# Mutations in a minibinder against bacterial hemerythrin

The target is bacterial hemerythrin, with the sequence: MSMPLIEWTAELSVGIKSIDEQHKKLINMINALNDAMLTGGSNELLGKIFSGLAAYTQKHFAYEENMFAEFGYSDSQEHKRQHTELIAQVIELKERFIENPQGTISADLMLFLKRWLTNHILRTDKEYTEFLLSKGVK

The starting minibinder has the sequence: NRRLIDPLAFQFDNMFDSAMDEASDLDGDDGAGERARRRLRRLRDRFYATYRRARRTGSEADLLEAVDIMLAL

Computed backbone of the complex, before any changes:
């Protein structure tokens, strides 16, 4: 088995188990899309996985935003704005792929999705860890 | 070449393991963790039955169904 596009490591953990498990699910969906591309999966198969990724991204960001609202996270509005931008990016890419009759998943698209997710986790999601832990979130 | 690692099944197993770990967070609730794990095991059984059928027959419809099951985790 080749190495996955995104390997979970402790450096990706935000220190909150429920959020880490959801981040792992996003990672696994990106890896599944990459694997399906590399094995020659049909455009319908690739589109189905990509649509699932886009849908779960929205669910995951809503989960984080509900926690921010419940506990009063002071940077919640900036974080929500970043979520809105990230959702728009992934939906636009999914729609361009699905609507293009000659559309393919490329290595460049997969590298974008890898950076899109890992940069958000490493640069933005870690900012809320100390706050949420102080509220008793585990 | 007696066993080949299948990329779709590999990702399904990773997602299943993650979902089972998430269900353990419900163990302090009356039966919620057990119900979640039973649902997940039923999805795993359906996934492998559907996936094996897709591999044997070459059916694209069955492969798409297996992916739907994976995404339901």
């Amino acid at each position: 088995m080749s190495m996955p596009l995104i390997e979970w490591t402790a450096e990706l953990s935000v220190g909150i188990k429920s959020i880490d498990e959801q981040h792992k699910k996003l990672i696994n969906m990106i890896n599944a899309l990459n694997d399906a591309m590399l094995t020659g999966g049909s455009n319908e198969l690739l589109g189905k996985i990509f649509s699932g990724l886009a849908a779960y991204t929205q669910k995951h960001f809503a989960y984080e935003e509900n926690m921010f609202a419940e506990f009063g996270y002071s940077d919640s509005q900036e974080h929500k704005r970043q979520h809105t931008e990230l959702i728009a990016q992934v939906i636009e890419l999914k729609e361009r792929f699905i609507e293009n009759p000659q559309g393919t998943i490329s290595a460049d698209l997969m590298l974008f999705l890898k950076r899109w997710l890992t940069n958000h986790i490493l640069r933005t999601d870690k900012e809320y860890t100390e706050f949420l832990l102080s509220k008793g979130v585990k | 070449n007696r066993r080949l690692i299948d990329p779709l099944a590999f990702q399904f197993d990773n997602m299943f393991d993650s979902a089972m770990d998430e269900a353990s967070d419900l163990d302090g609730d009356d039966g919620a963790g057990e119900r979640a794990r039973r649902r997940l095991r039923r999805l795993r059984d359906r996934f492998y039955a559907t996936y094996r059928r897709a591999r044997r027959t070459g059916s694209e419809a069955d492969l798409l169904e297996a992916v739907d099951i994976m995404l339901a985790l």

Every structure and every effect on binding described here is a computational prediction, not an experimental measurement.

## L71K

The first candidate, L71K, is strongly disfavored by the calculation relative to the starting design. Leu71, in binder helix 3, lies against target Lys48 and Gly52, whereas the mutant cannot be placed reliably on the target. A positive charge probably suits neither the neighboring lysine nor the shallow surface over a glycine.

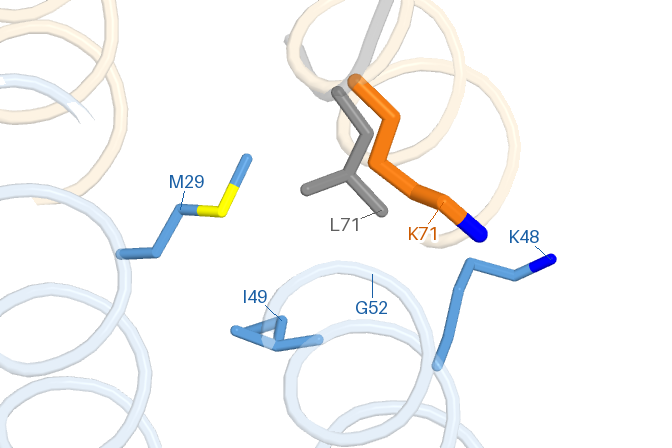
L71K overlaid on the earlier pose, with the old side chain gray, the new one orange and target Met29, Lys48, Ile49 and Gly52 blue. Throughout, dashed lines are the polar contacts of just the one model drawn; the description keeps to bonds found in a majority of the models.

## E60D

E60D is predicted to be harmless but brings no gain, so the start remains the running best. Shortening this helix 3 side chain removes its hydrogen bond to target Ser42. Binder Gln11 also loses its bond to target Asp35, and binder Asp25 its packing against target Lys17. These interactions appear to contribute little.

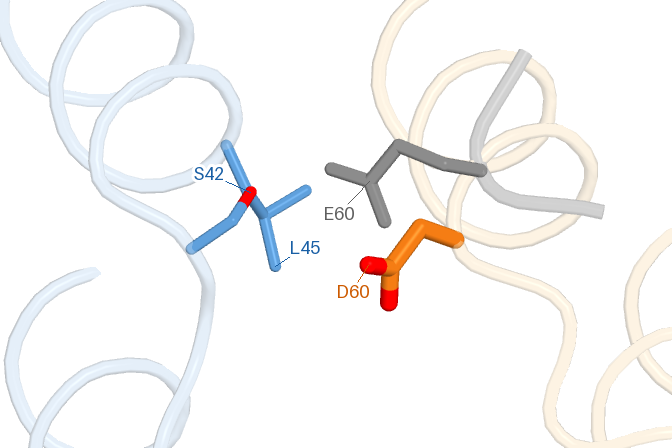
E60D beside target Ser42 and Leu45.

## D68L

D68L comes out far behind in the prediction. Asp68 of binder helix 3 rests against target Lys48 and forms a salt bridge with it; with leucine, the binding arrangement becomes uncertain. Leucine has a similar branched shape but no charge, which suggests that the charge pairing matters here.

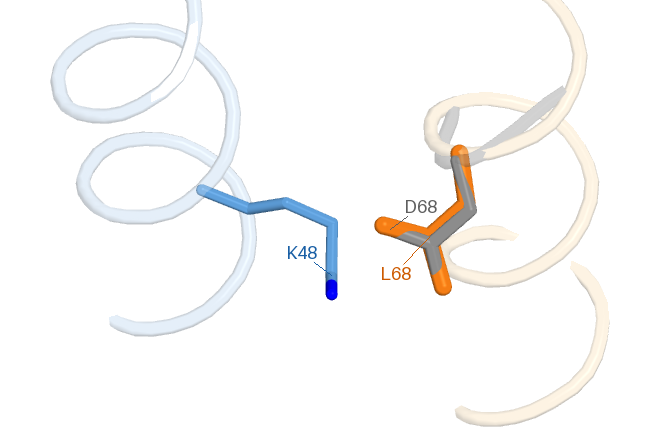
D68L overlaid on the earlier pose, next to target Lys48.

## L64R

The calculation disfavors L64R. Leu64, in binder helix 3, packs against target Glu44, Leu45 and Lys48, and the arginine candidate yields no dependable model of the complex. Although glutamate and lysine have charged tips, their hydrocarbon stems can form a nonpolar surface, which leucine probably fits better.

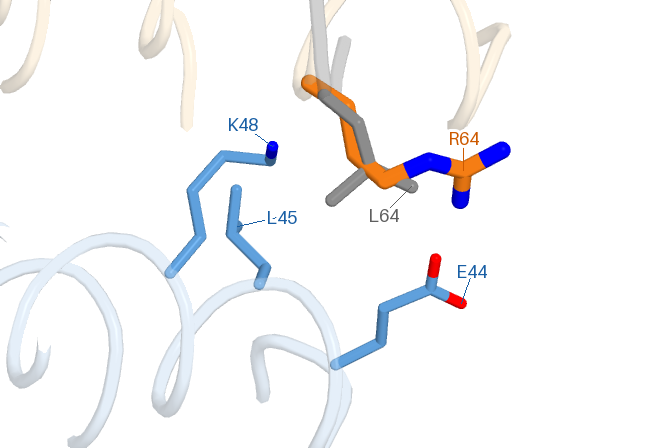
L64R with target Glu44, Leu45 and Lys48.

## D25L

D25L comes out far ahead in the prediction and becomes the running best. In binder helix 1, Asp25 touches target Lys17 and forms a salt bridge with it; Leu25 gives up the bridge and packs against both Lys17 and Ser18 of the target. Nonpolar coverage seems to be worth more here than an ion pair, which must compete with water.

Nearby changes may also contribute. Binder Asp21 now lies against target Glu21, and binder Glu22 gains a hydrogen bond to target Gln22 and a salt bridge to target Lys25, while binder Met15 loses contact with that lysine.

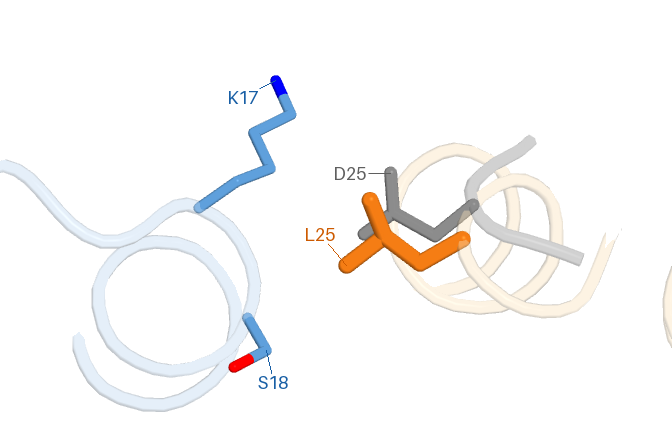
D25L beside target Lys17 and Ser18.

## A19W and M70L

Together, A19W and M70L are predicted to be very harmful. Binder Ala19 in helix 1 only grazes target Lys25, while tryptophan packs against it and reaches target Tyr56. In helix 3, leucine loses the faint contact of binder Met70 with target Ala32. Target Lys25 regains binder Met15 but loses its salt bridge with binder Glu22, and binder Glu60 approaches the like-charged target Glu44. This candidate cannot apportion the damage between the mutations.

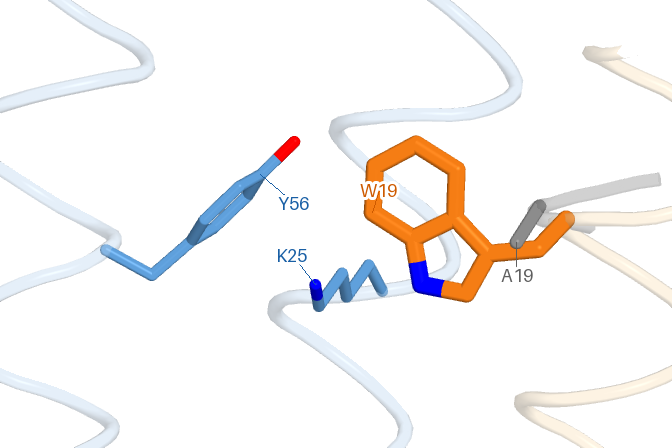
A19W with target Lys25 and Tyr56.

## M70Q

M70Q alone is strongly disfavored by the calculation. Glutamine does not keep the marginal contact of binder Met70 with target Ala32, and target Lys25 again trades its bridge to binder Glu22 for contact with binder Met15. So small a local change hardly explains the result. Methionine may instead support the binder's own helical packing, a role poorly suited to a polar amide.

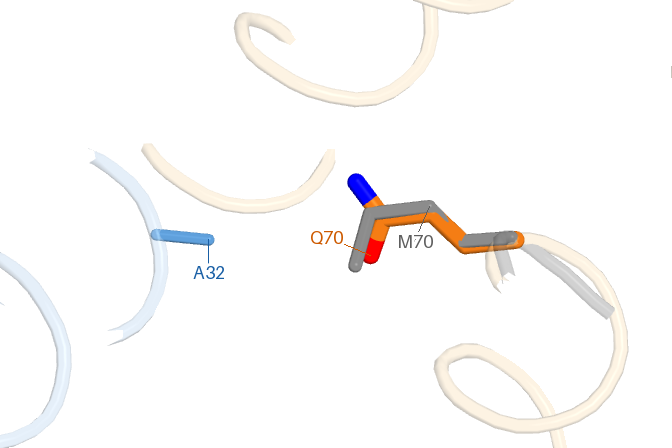
M70Q near target Ala32.

## L64F

L64F falls behind the running best in the prediction. Phenylalanine meets the same target residues as leucine, namely Glu44, Leu45 and Lys48, so its bulk brings no new partner. Binder Glu22 loses its bridge to target Lys25, while binder Met15 returns to that lysine. The rigid ring may alter how the binder sits; taken with arginine, it suggests a preference for a compact aliphatic side chain.

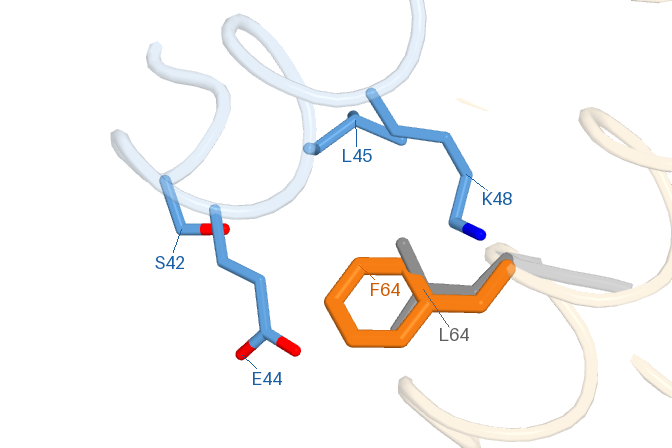
L64F among target Ser42, Glu44, Leu45 and Lys48.

## A19S

A19S is predicted to be helpful and joins D25L in the running best. Where alanine scarcely reaches target Lys25, the serine hydroxyl forms a hydrogen bond with it. Binder Ser18 also settles against target Glu21 and Lys25, and binder Leu4 against target Gly41. A small polar group apparently engages the lysine without disturbing its salt bridge to binder Glu22.

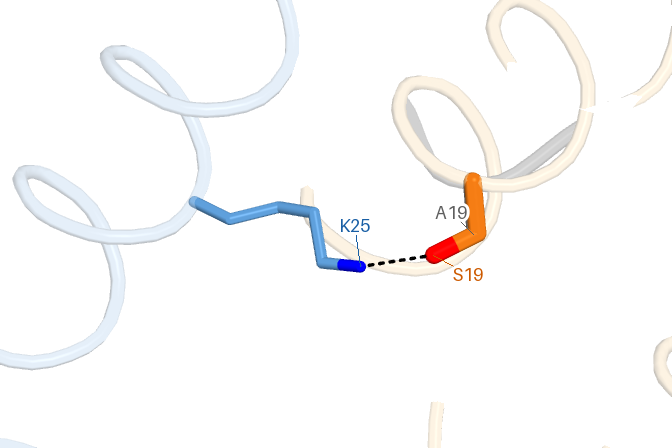
A19S beside target Lys25.

## L25F and V67L

The candidate combining L25F and V67L comes out far behind in the prediction. Both larger side chains keep their partners and reach further, binder Phe25 to target Lys138 and binder Leu67, in helix 3, to target Ile49. However, binder Asp21 loses its packing and salt bridge with target Lys17, and binder Leu4 leaves target Gly41. Extra bulk at either site may prevent the rest of the interface from seating closely.

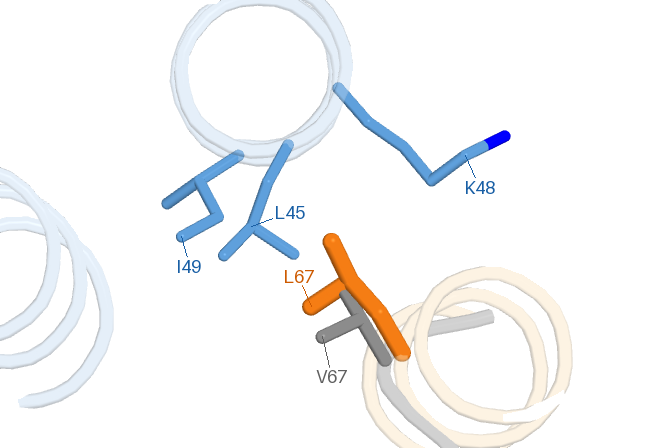
V67L with target Leu45, Lys48 and Ile49.

## L25A

L25A is predicted to be very harmful. Binder Leu25 covers target Lys17 and Ser18, whereas alanine makes no lasting contact with the target. This suggests that the benefit of D25L depends on a nonpolar side chain long enough to reach the surface, and that removing the negative charge is not sufficient.

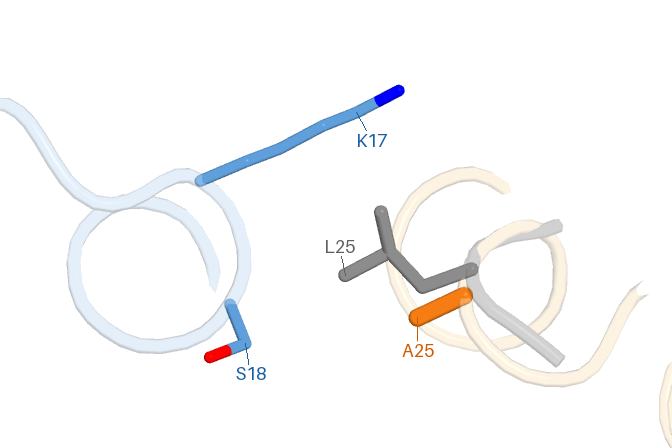
L25A opposite target Lys17 and Ser18.

## Q11Y and D21A

Q11Y with D21A is favored by the calculation, and both helix 1 mutations enter the running best. Binder Gln11 touches target Ala32 and hydrogen-bonds to target Asp35. Tyrosine keeps that bond, spreads across target Asn28, Asn31, Ala32 and Asp35, and bonds to the backbone of Asn31, while its own backbone bonds to Asn28.

Binder Ala21 still contacts target Glu21, without the like-charge pairing of aspartate, but gives up the packing and salt bridge with target Lys17. Binder Leu4 also withdraws from target Thr39 and Gly41. The gain could reflect broader packing, reduced repulsion or both.

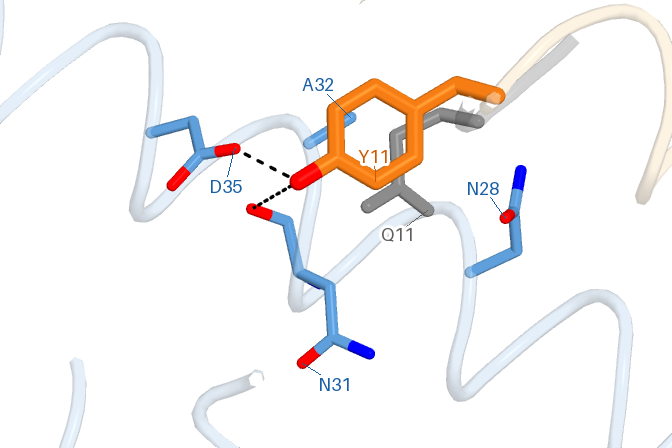
Q11Y against target Asn28, Asn31, Ala32 and Asp35.

## Y11F

Y11F comes out level in the prediction, and tyrosine is retained. Phenylalanine preserves the ring packing and the backbone bond to target Asn28 but loses the hydrogen bonds to target Asn31 and Asp35. The ring thus seems more important than the hydroxyl, although new contacts of binder Leu4 with target Gly41 and binder Pro7 with target Met1 could offer some compensation.

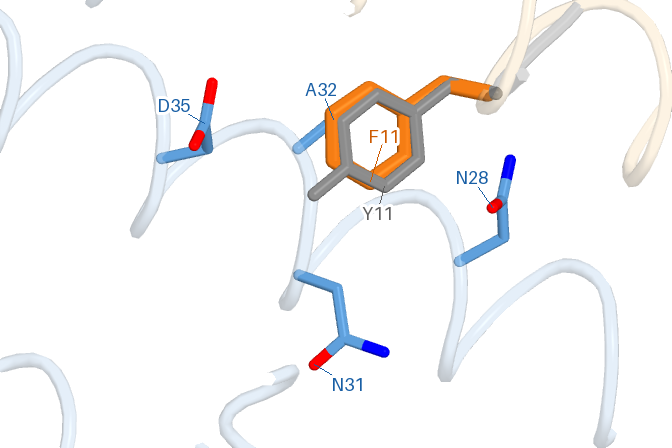
Y11F with target Asn28, Asn31, Ala32 and Asp35.

## E60N

E60N is neither favored nor disfavored by the calculation and is not kept. The hydrogen bond from binder Glu60 to target Ser42 disappears, and asparagine only brushes target Glu44. As with aspartate, the bond looks dispensable, and here the negative charge does too.

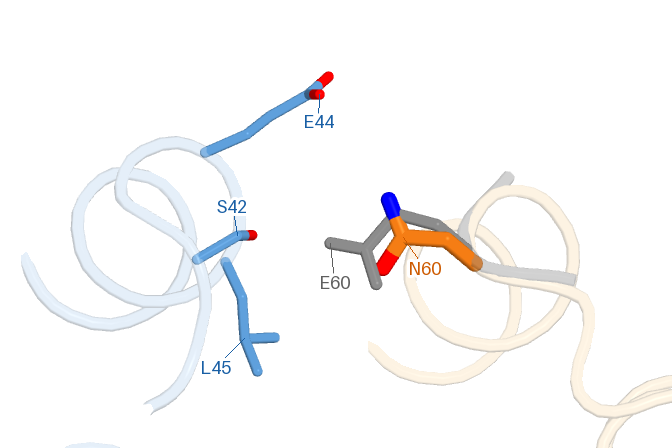
E60N near target Ser42, Glu44 and Leu45.

## P7L and A9R

P7L and A9R, both in helix 1, are predicted to be harmless together, leaving the running best unchanged. Binder Pro7 hardly meets target Asp35, whereas leucine lies against target Asp35, Ala36 and Thr39. Binder position 9 has no consistent partner before or after. Binder Leu4 gains contact with target Thr39 and Gly41, and binder Asn14 with target Asn28, but binder Tyr11 loses its hydrogen bonds to target Asn28 and Asn31. The gains and losses may cancel.

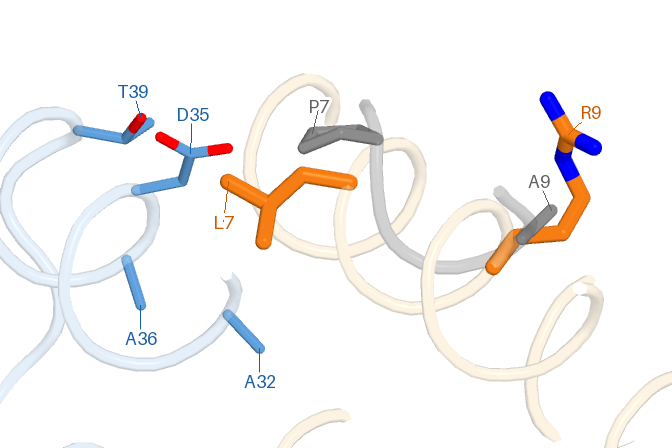
P7L and A9R, with target Ala32, Asp35, Ala36 and Thr39.

## T50V

T50V leaves the prediction essentially unchanged and is not carried forward. Neither threonine nor the similarly sized valine engages the target from this site in binder helix 2, consistent with a position outside the interface.

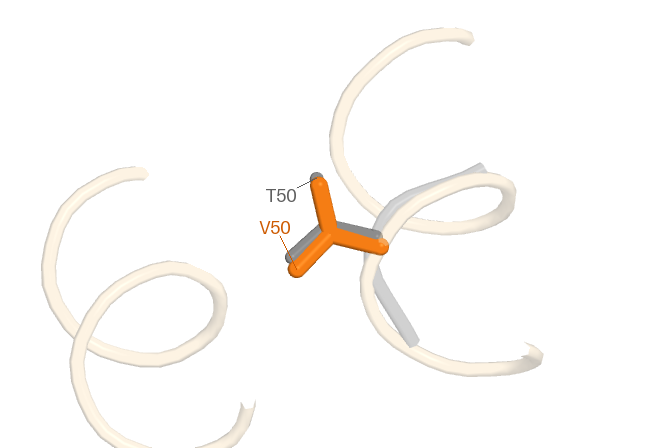
T50V, with no target residue close enough to be drawn.

## P7L and T50V

Pairing P7L with T50V also comes out even in the prediction, and neither is adopted. Binder Leu7 again covers target Asp35, Ala36 and Thr39, while binder Val50 stays clear of the target. The same gains at binder Leu4 and Asn14 and losses at binder Tyr11 recur, pointing to the shared mutation, P7L, as their source.

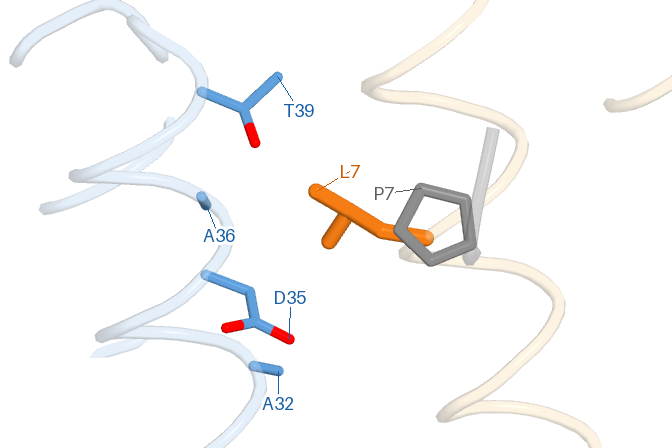
P7L beside target Ala32, Asp35, Ala36 and Thr39.

## Y11M and S18R

Y11M with S18R is strongly disfavored by the calculation. In the running best, binder Tyr11 spans the target helix from Asn28 to Asp35, and binder Ser18 fits against target Glu21 and Lys25, hydrogen-bonding to the glutamate. The candidate has no trustworthy bound arrangement. Loss of the ring and crowding by a long cation near target Lys25 are both plausible causes, but they cannot be separated.

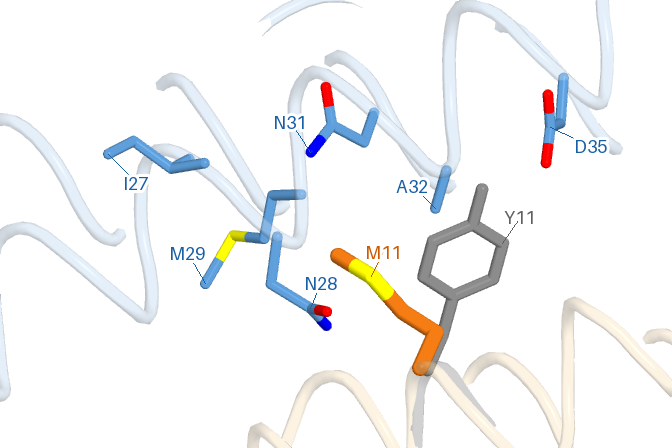
Y11M overlaid on the earlier pose, with target Ile27, Asn28, Met29, Asn31, Ala32 and Asp35.

## L4Y

L4Y is predicted to be harmless, with no advantage over the running best. Leu4, early in binder helix 1, contacts target Ala36 and Leu45; tyrosine keeps both and adds target Asp35. This end of the interface appears to accommodate a larger side chain without rewarding it, and leucine stays.

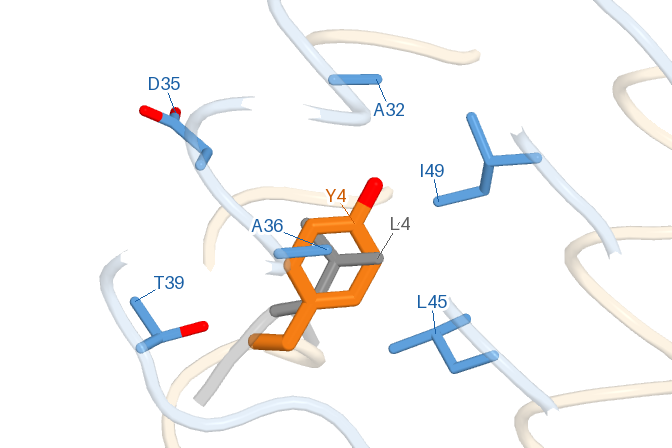
L4Y among target Ala32, Asp35, Ala36, Thr39, Leu45 and Ile49.

## The design with Q11Y, A19S, D21A and D25L

The best design overall carries Q11Y, A19S, D21A and D25L, all in helix 1. It comes out far ahead of the start in the prediction, and its interface is modelled with confidence.

Its sequence is: NRRLIDPLAFYFDNMFDSSMAEASLLDGDDGAGERARRRLRRLRDRFYATYRRARRTGSEADLLEAVDIMLAL

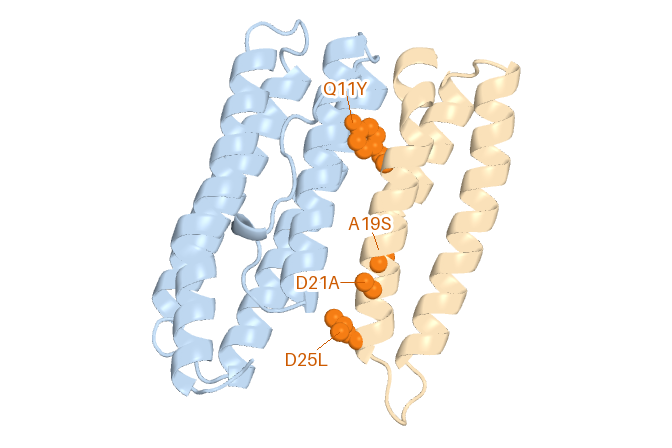
The final complex, with the target pale blue, the binder pale orange and the side chains that differ from the start as orange spheres.

## What the predictions favor against hemerythrin

The modelled interface rests on binder helices 1 and 3. Along helix 1, the predictions favor leucine at position 25 over target Lys17 and Ser18, and a small hydrogen-bonding residue at position 19 beside target Lys25. They also favor an aromatic ring at position 11, with or without a hydroxyl, and alanine at position 21 facing target Glu21, although these are supported only as a pair. Binder Met15, Ser18 and Glu22 complete the surroundings of target Lys25, and loss of the Glu22 salt bridge accompanies several disfavored candidates.

Along helix 3, the predictions favor keeping the binder's aliphatic Leu64, Val67 and Leu71 around target Lys48, with binder Asp68 answering its charge. Binder Met70 also appears worth preserving despite its minimal contact. Binder positions 4, 7, 9, 50 and 60 tolerate the substitutions tried, without predicted gain.

The calculation argues against positive charge at binder positions 64 and 71, an aromatic ring at 64, a nonpolar replacement at 68, a polar one at 70 and a short side chain at 25. Added bulk at 18, 19, 25 or 67 is also suspect, though each appears only alongside another mutation. Matching the size and polarity of each side chain to its patch of the target seems to matter more than reaching additional residues.